How do you grip a surface where greasy side chains and exposed backbone lie between charged groups? A binder has to cover the nonpolar parts while leaving the polar ones a partner, or access to water. That is the problem at this site on methylated-DNA--[protein]-cysteine S-methyltransferase, a DNA repair protein from an Opitutae bacterium.

Here is the target: MQKTFLTAFGALLVRFRNENVISARFGDANEVEIPVDSQVSSLEEIANTLSRHPLKPAGTDFQLRTWQAVSTINTGQTASYGDIACMLGIPRASRAVASAIARNPIACLIPCHRIIRSNGSLGGYRWSAARKQKILEYEKQQEARCRVGSNT

And here is our starting design, a 90-residue minibinder: SAARQLAIFARIARAFRRRFPGEGAGPEEDADPNDPEALRRGQRFFPVFLALRRGDLPAARRALERLFRRFPDDPRVPFLRRELERILRQ

Computed backbone of the complex, before any changes:
């Protein structure tokens, strides 16, 4: 089964197997017909809609644990590849972490866009660096709005 | 605050990386991600770093106490306990 969500960052194509989410990717403009009355979903709304469906990415044990650690990084936050390696208890594995992140099969729901280099540069992203930048900027704006609303 | 909590995580993570550059590997070598023993030994610390990331310092302390009981010979445990207690005294 496949479900398509329209987002501010492109169409997100989600695949299921036995009620499990097994992949999510951004499609190009030619892969998706978007009805005129289509509603744009936020990444948070998509995650809430899919919350009943376990994520079941295929990968090595190292990849699976890397993606599990990545999934703990909240919206509006970032972490370095080295931070993830420390969370795995293998602090020198940041190159291997970067490789695992590049192979993430589930865009956004496994939030690899939130993992950046320690010097603050973005690093790569499977679905383009430009999209990664847009998603991060959106998430920063959302966190700033929530923080201001909570404090005022 | 979230910024202070992330700064605490980053300080402890940086100290950990500097002190233990590679379990089973030399200082100049990356860890082997396909070594199931290295991955299993590293996984012990995931609850500690998750709690630190969330700013739940009591949970991080409790996780380190469990590790100390289960793995008394692992030098990473007393090191991380010392780093956390140093921060808590501030």
């Amino acid at each position: 089964m496949q479900k398509t969500f329209l987002t501010a960052f492109g169409a997100l194509l989600v695949r299921f197997r036995n009620e499990n989410v097994i992949s999510a990717r951004f499609g190009d403009a030619n892969e998706v017909e978007i009805p005129v009355d289509s509603q744009v979903s936020s990444l948070e709304e998509i995650a809430n809609t899919l919350s009943r469906h376990p994520l079941k990415p295929a990968g090595t044990d190292f990849q699976l644990r890397t993606w599990q650690a990545v999934s703990t990084i909240n919206t509006g936050q970032t972490a370095s590849y080295g931070d993830i390696a420390c969370m795995l208890g293998i602090p020198r594995a940041s190159r291997a972490v970067a490789s695992a992140i590049a192979r993430n099969p589930i865009a956004c729901l496994i939030p690899c866009h939130r993992i950046i280099r320690s010097n603050g540069s973005l690093g790569g992203y499977r679905w383009s660096a430009a999209r990664k930048q847009k998603i991060l900027e959106y998430e920063k704006q959302q966190e700033a709005r929530c923080r201001v609303g909570s404090n005022t | 605050s979230a910024a202070r909590q992330l700064a605490i995580f980053a300080r402890i993570a940086r100290a950990f990386r500097r002190r233990f550059p590679g379990e089973g590997a030399g200082p100049e070598e990356d860890a082997d991600p396909n070594d199931p023993e290295a991955l299993r030994r590293g996984q012990r610390f995931f609850p500690v770093f998750l709690a630190l990331r969330r700013g739940d310092l009591p949970a991080a302390r409790r996780a380190l106490e469990r590790l100390f009981r289960r793995f008394p010979d692992d030098p990473r445990v007393p090191f991380l306990r010392r780093e956390l207690e140093r921060i808590l005294r501030q």

Every structure and effect I describe comes from computer prediction, and none is measured. The binder's first two helices make most of the contacts, and each round modifies the current lead, the best design so far.

We begin with Asp30→Tyr and Arg53→Phe. The binder's Asp30, in a loop, grazes the target's Arg92. Arg53, on helix 2, rests on the target's Ile73 and hydrogen-bonds to the backbone of Thr78. With these substitutions introduced, predicted affinity falls steeply. Tyr30 finds no steady partner, while Phe53 lies against the target's Ile73, Ala79 and Met87. A phenyl ring cannot supply that hydrogen bond, which may contribute, and helix 1 loses several contacts too.

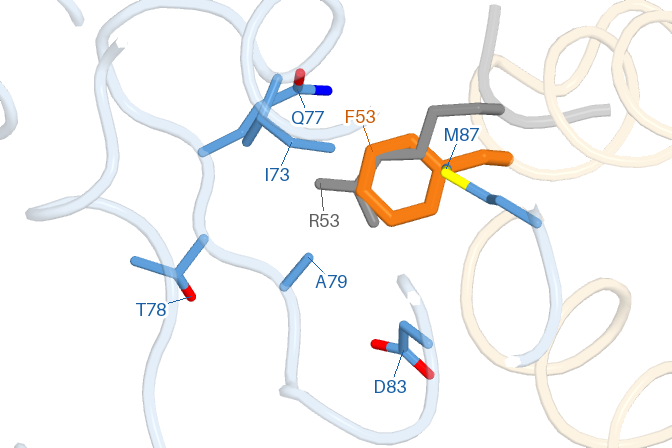
Arg53→Phe near the target's Ile73, Thr78, Ala79 and Met87, with the old side chain gray, the new one orange and target residues blue. Here and below, any dashes link polar atoms that lie close in one sampled model; some don't hold up in repeat predictions, and the text doesn't count them.

Still on the starting design, we try Leu6→Phe and Pro21→Ala, both in helix 1. Leu6 touches the target's Gln77, and Pro21 its Arg92. Computationally, this binder compares favorably and becomes the current lead. Phe6 has no steady contact here, but Ala21 meets the target's Pro91 and Arg92. The backbone at binder positions 20 and 21 now hydrogen-bonds to Arg92. Removing proline's ring may let the helix end settle, although we cannot separate the two substitutions.

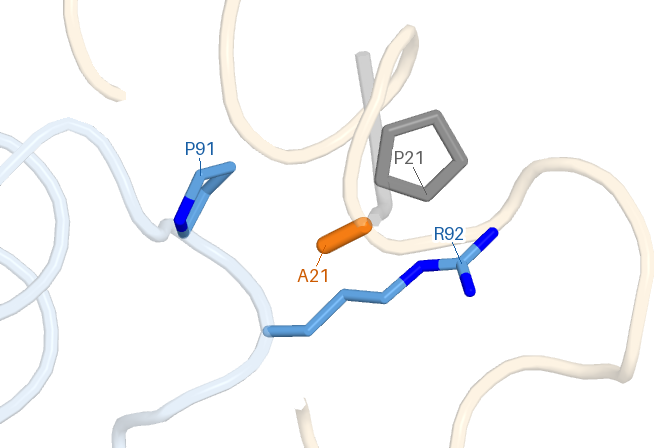
Pro21→Ala beside the target's Pro91 and Arg92.

Next come Ala13→Glu, Gly24→Thr and Glu28→Asp. Ala13, in helix 1, sits on the target's Cys86. In the loop, Gly24 has no steady partner and Glu28 brushes the target's Arg95. In this variant, predicted recognition is much poorer. Thr24 and Asp28 only skim the target's Arg92. Glu13 keeps Cys86 and hydrogen-bonds to the backbone of the target's Asp83, but this brings two negative charges together, a plausible source of the penalty.

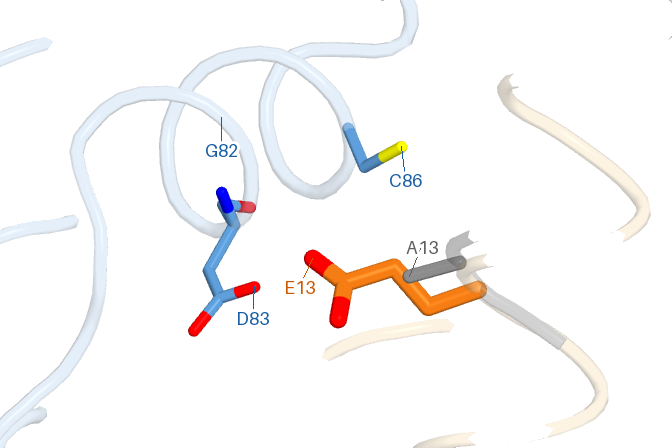
Ala13→Glu with the target's Gly82, Asp83 and Cys86.

Now take Gly24→Thr, Asp30→Thr and Arg40→Gln. Gly24 is free of the target, Asp30 leans on its Arg95, and Arg40, in helix 2, just reaches its Arg65. Predicted affinity holds about steady, so we keep the current lead. The new residues make glancing contacts at most. Thr24 is tolerated here, which makes it a less likely culprit in the previous round.

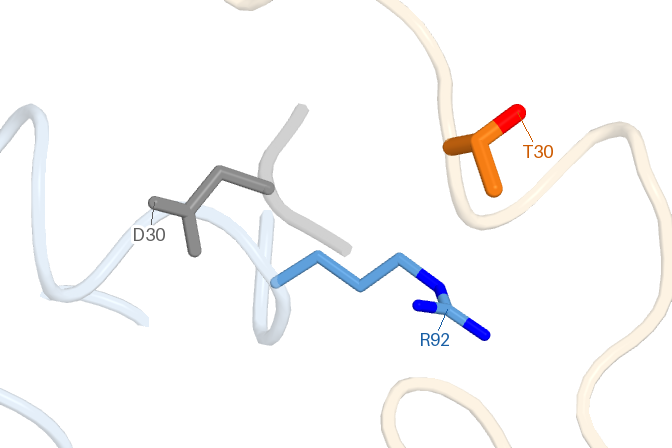
Asp30→Thr near the target's Arg92, with the old binder laid onto the new pose.

The fifth round pairs Asp30→Trp with Phe46→Val. Asp30 again starts against the target's Arg95, while Phe46, in helix 2, covers its Ala69 and Met87. In the calculation, this binder compares very unfavorably. No reliable pose emerges, so there are no new contacts to read. Valine may leave the nonpolar patch underfilled, or tryptophan may be too large for the loop.

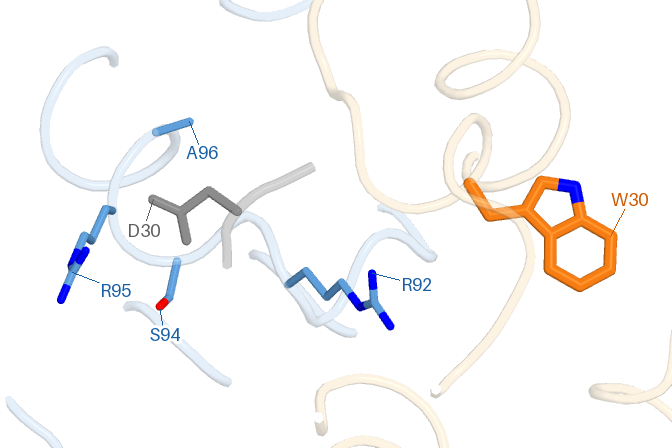
Asp30→Trp near the target's Arg92, Ser94, Arg95 and Ala96, with the variant laid onto the earlier design's pose.

Consider two neighbors in helix 2, with Gly42→Leu and Gln43→Tyr. Gly42 lightly touches the target's Leu88, Gly89 and Ile90, and Gln43 hydrogen-bonds to its Arg65. Predicted recognition is far poorer, and again the binder cannot be placed with confidence. Both side chains grow, so crowding is a reasonable guess, but we cannot say at which position.

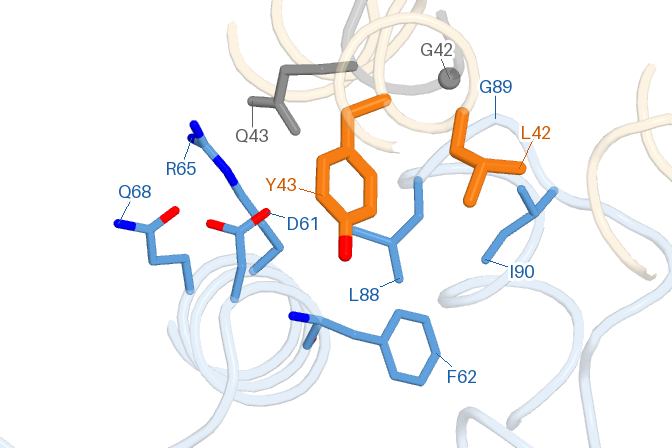
Gly42→Leu and Gln43→Tyr near the target's Arg65, Leu88, Gly89 and Ile90.

Then we have Arg18→Glu, Phe20→Ala and Gln43→Glu. In helix 1, Arg18 has no steady partner and Phe20 bonds through its backbone to the target's Arg92. Gln43 holds the target's Arg65. With these introduced, predicted affinity rises, and all three pass into the current lead. Glu43 forms a salt bridge with Arg65, adding charge attraction at nearly the same size as glutamine. Ala20 nestles against the target's Pro91 and Arg92, Glu18 stays clear, and the binder's Phe16 and Phe45 gain contact with the target's Gly89. The salt bridge is an appealing explanation, but the gain belongs to the trio.

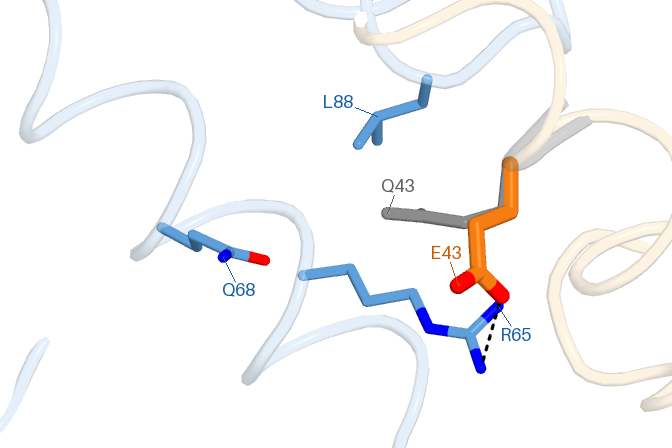
Gln43→Glu with the target's Arg65, Gln68 and Leu88.

Round eight changes both ends of helix 2, with Leu39→Arg and Arg53→Asn. Leu39 lies against the target's Asp61, Phe62 and Arg65, and Arg53 still holds its Ile73 and Thr78. Computationally, this binder falls far behind the current lead. Arg39 has no steady contact, perhaps because it is repelled by Arg65. The shorter Asn53 bonds to the backbone of the target's Thr72 instead. Two anchors go at once, and either could matter.

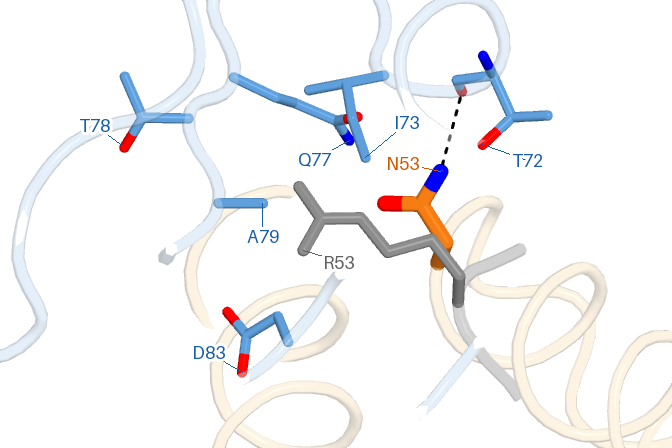
Arg53→Asn near the target's Thr72, Ile73 and Thr78.

We move to Phe49→Trp and Arg76→Gln. Phe49, in helix 2, covers the target's Cys86 and Met87, while Arg76, in helix 4, grazes its Gly89. Predicted recognition is much poorer. Gln76 still grazes Gly89, and Trp49 keeps both contacts and adds a hydrogen bond to the Cys86 backbone. Yet the binder's Phe45 leaves Gly89 and its Arg53 leaves the target's Ile73, so the bigger ring may disturb its neighbors.

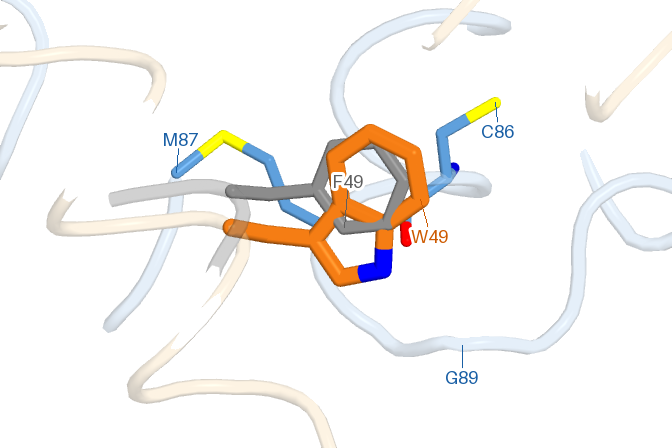
Phe49→Trp with the target's Cys86, Met87 and Gly89.

The next round combines Ala10→Arg, Glu28→Asp and Phe49→Trp. Neither Ala10, in helix 1, nor Glu28 has a steady partner, and Phe49 sits on the target's Cys86 and Met87. Predicted affinity falls. Arg10 barely reaches the target's Asp83, Asp28 stays free, and Trp49 makes the same hydrogen bond. Some contacts appear elsewhere, but the binder's Phe16 and Phe45 both lose the target's Gly89, again suggesting a disturbed fit.

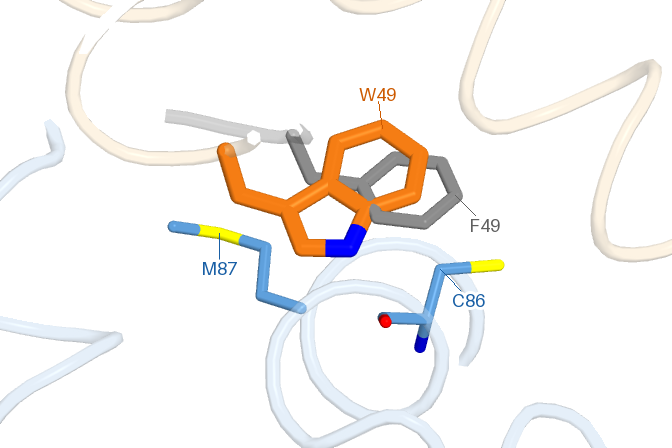
Phe49→Trp against the target's Cys86 and Met87.

What about just Ala10→Arg and Phe49→Trp, replacing the same free alanine and the same ring on the target's Cys86 and Met87? Computationally, this binder compares unfavorably too, so the loss does not require Asp28. The new side chains behave as before, and the binder's Phe45 again lets go of the target's Gly89. Trp49's extra hydrogen bond apparently cannot offset what the pair costs.

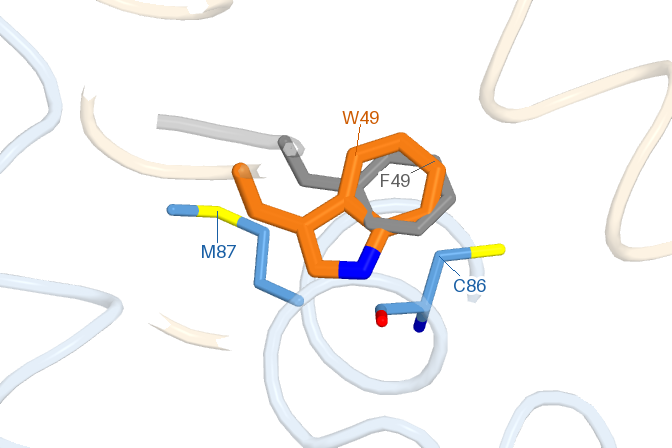
Phe49→Trp beside the target's Cys86 and Met87.

Now we try Asp30→Lys and Phe49→Tyr. In the current lead, Asp30 forms a salt bridge with the target's Arg92, and Phe49 covers its Cys86 and Met87. Predicted recognition is far poorer. Lys30 only brushes Arg92, and Tyr49 keeps the ring contacts without gaining a hydrogen bond. The reversed charge, an unpartnered hydroxyl, or both could be responsible.

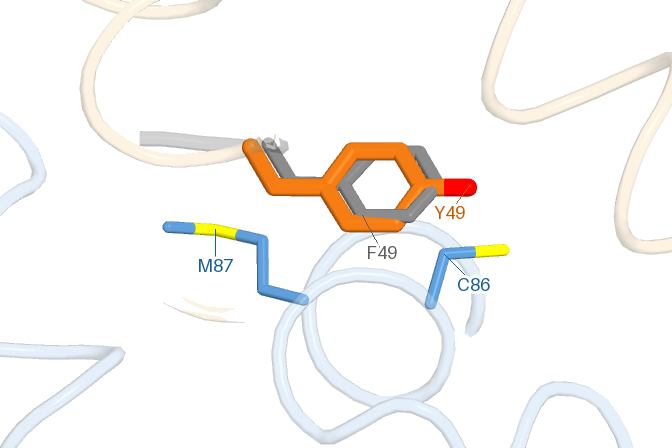
Phe49→Tyr with the target's Cys86 and Met87.

Round thirteen brings Ala10→Arg, Phe16→Tyr and Ala25→Gln. Neither alanine has a steady contact, while Phe16 spans the target's Cys86, Gly89 and Pro91. Predicted affinity drops sharply. Arg10 skims the target's Thr78 and Asp83, and Gln25 stays free in the loop. Tyr16 keeps Cys86 and Pro91 but loses Gly89, as does the binder's Phe45. The hydroxyl may fit badly here, though it is not tested alone.

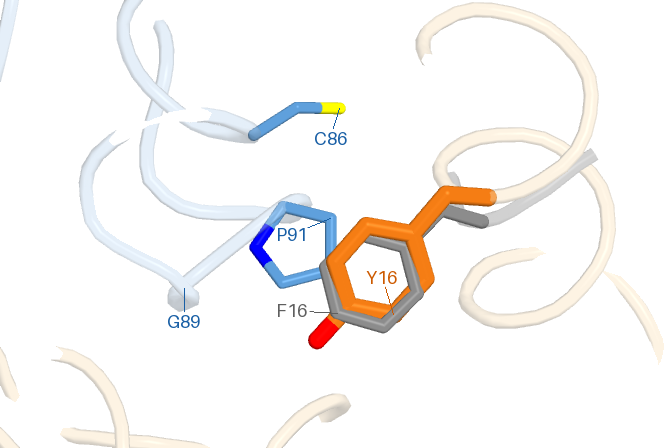
Phe16→Tyr with the target's Cys86, Gly89 and Pro91.

Turn to Glu28→Asp and Ala31→Ile, at two loop positions without steady target contacts. In the model, this binder performs comparably, and the current lead stays. Ile31 now rests on the target's Arg92, and Asp28 grazes it. Contact with such a flexible side chain at the rim probably offers little.

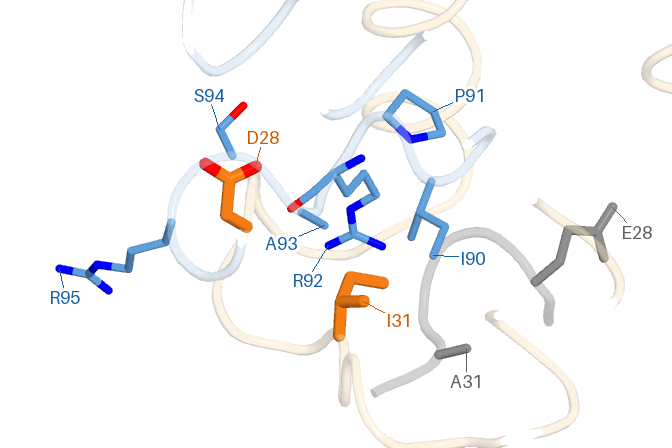
Glu28→Asp and Ala31→Ile near the target's Pro91, Arg92 and Arg95, with the old binder laid onto the new pose.

We also try Phe16→Tyr, Phe49→Trp and Pro58→Ala. Both rings touch the target's Cys86, with Phe16 also on Gly89 and Pro91, and Phe49 on Met87. Pro58, in helix 3, has no steady partner. Predicted recognition is poorer. Ala58 stays clear and Trp49 makes its backbone bond, but the binder's Tyr16 and Phe45 lack contact with Gly89. Once more, enlarged rings seem to unsettle this patch.

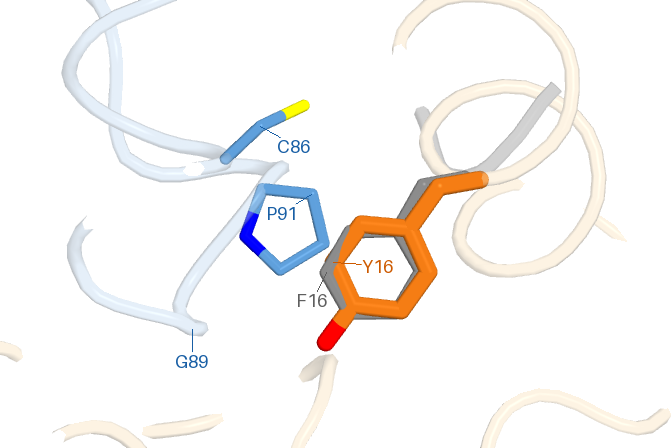
Phe16→Tyr beside the target's Cys86, Gly89 and Pro91.

The best design overall is therefore the one from round seven, carrying Leu6→Phe, Arg18→Glu, Phe20→Ala, Pro21→Ala and Gln43→Glu. It is predicted to bind better than the start, with a confidently modelled interface in which Phe6 does touch the target's Gln77.

Its sequence is: SAARQFAIFARIARAFRERAAGEGAGPEEDADPNDPEALRRGERFFPVFLALRRGDLPAARRALERLFRRFPDDPRVPFLRRELERILRQ

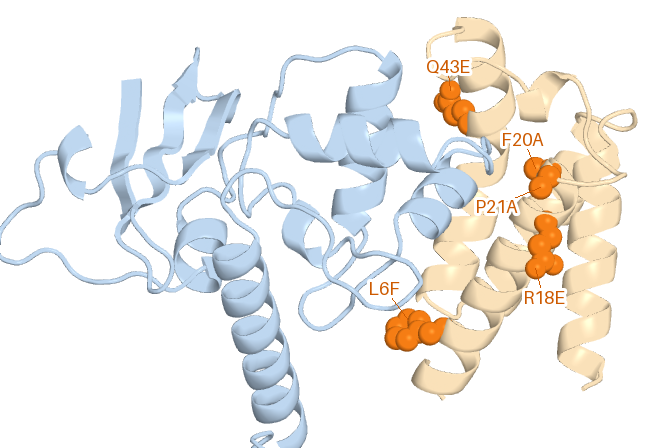
The whole final complex, with the target pale blue, the binder pale orange and side chains that differ from the start as orange spheres.

So what does this target want? Substitutions always come in groups, so the advice is inferred. The predictions favor a nonpolar center, with binder phenylalanines at 9, 16, 45, 46 and 49 covering the target's Cys86, Met87, Gly89 and Pro91. They favor small residues at binder positions 13, 20, 21 and 42, and Leu39 against the target's Phe62. Around that center, they favor matched polar groups: the binder's Glu43 with the target's Arg65, Asp30 with Arg92, Arg17 with Asp83, and a long Arg53 reaching the Thr78 backbone. Designs fare worse when they put like charges together, shrink Phe46, replace Leu39 or Arg53, or add bulk or a hydroxyl at 16 or 49, even when a new hydrogen bond comes with the change.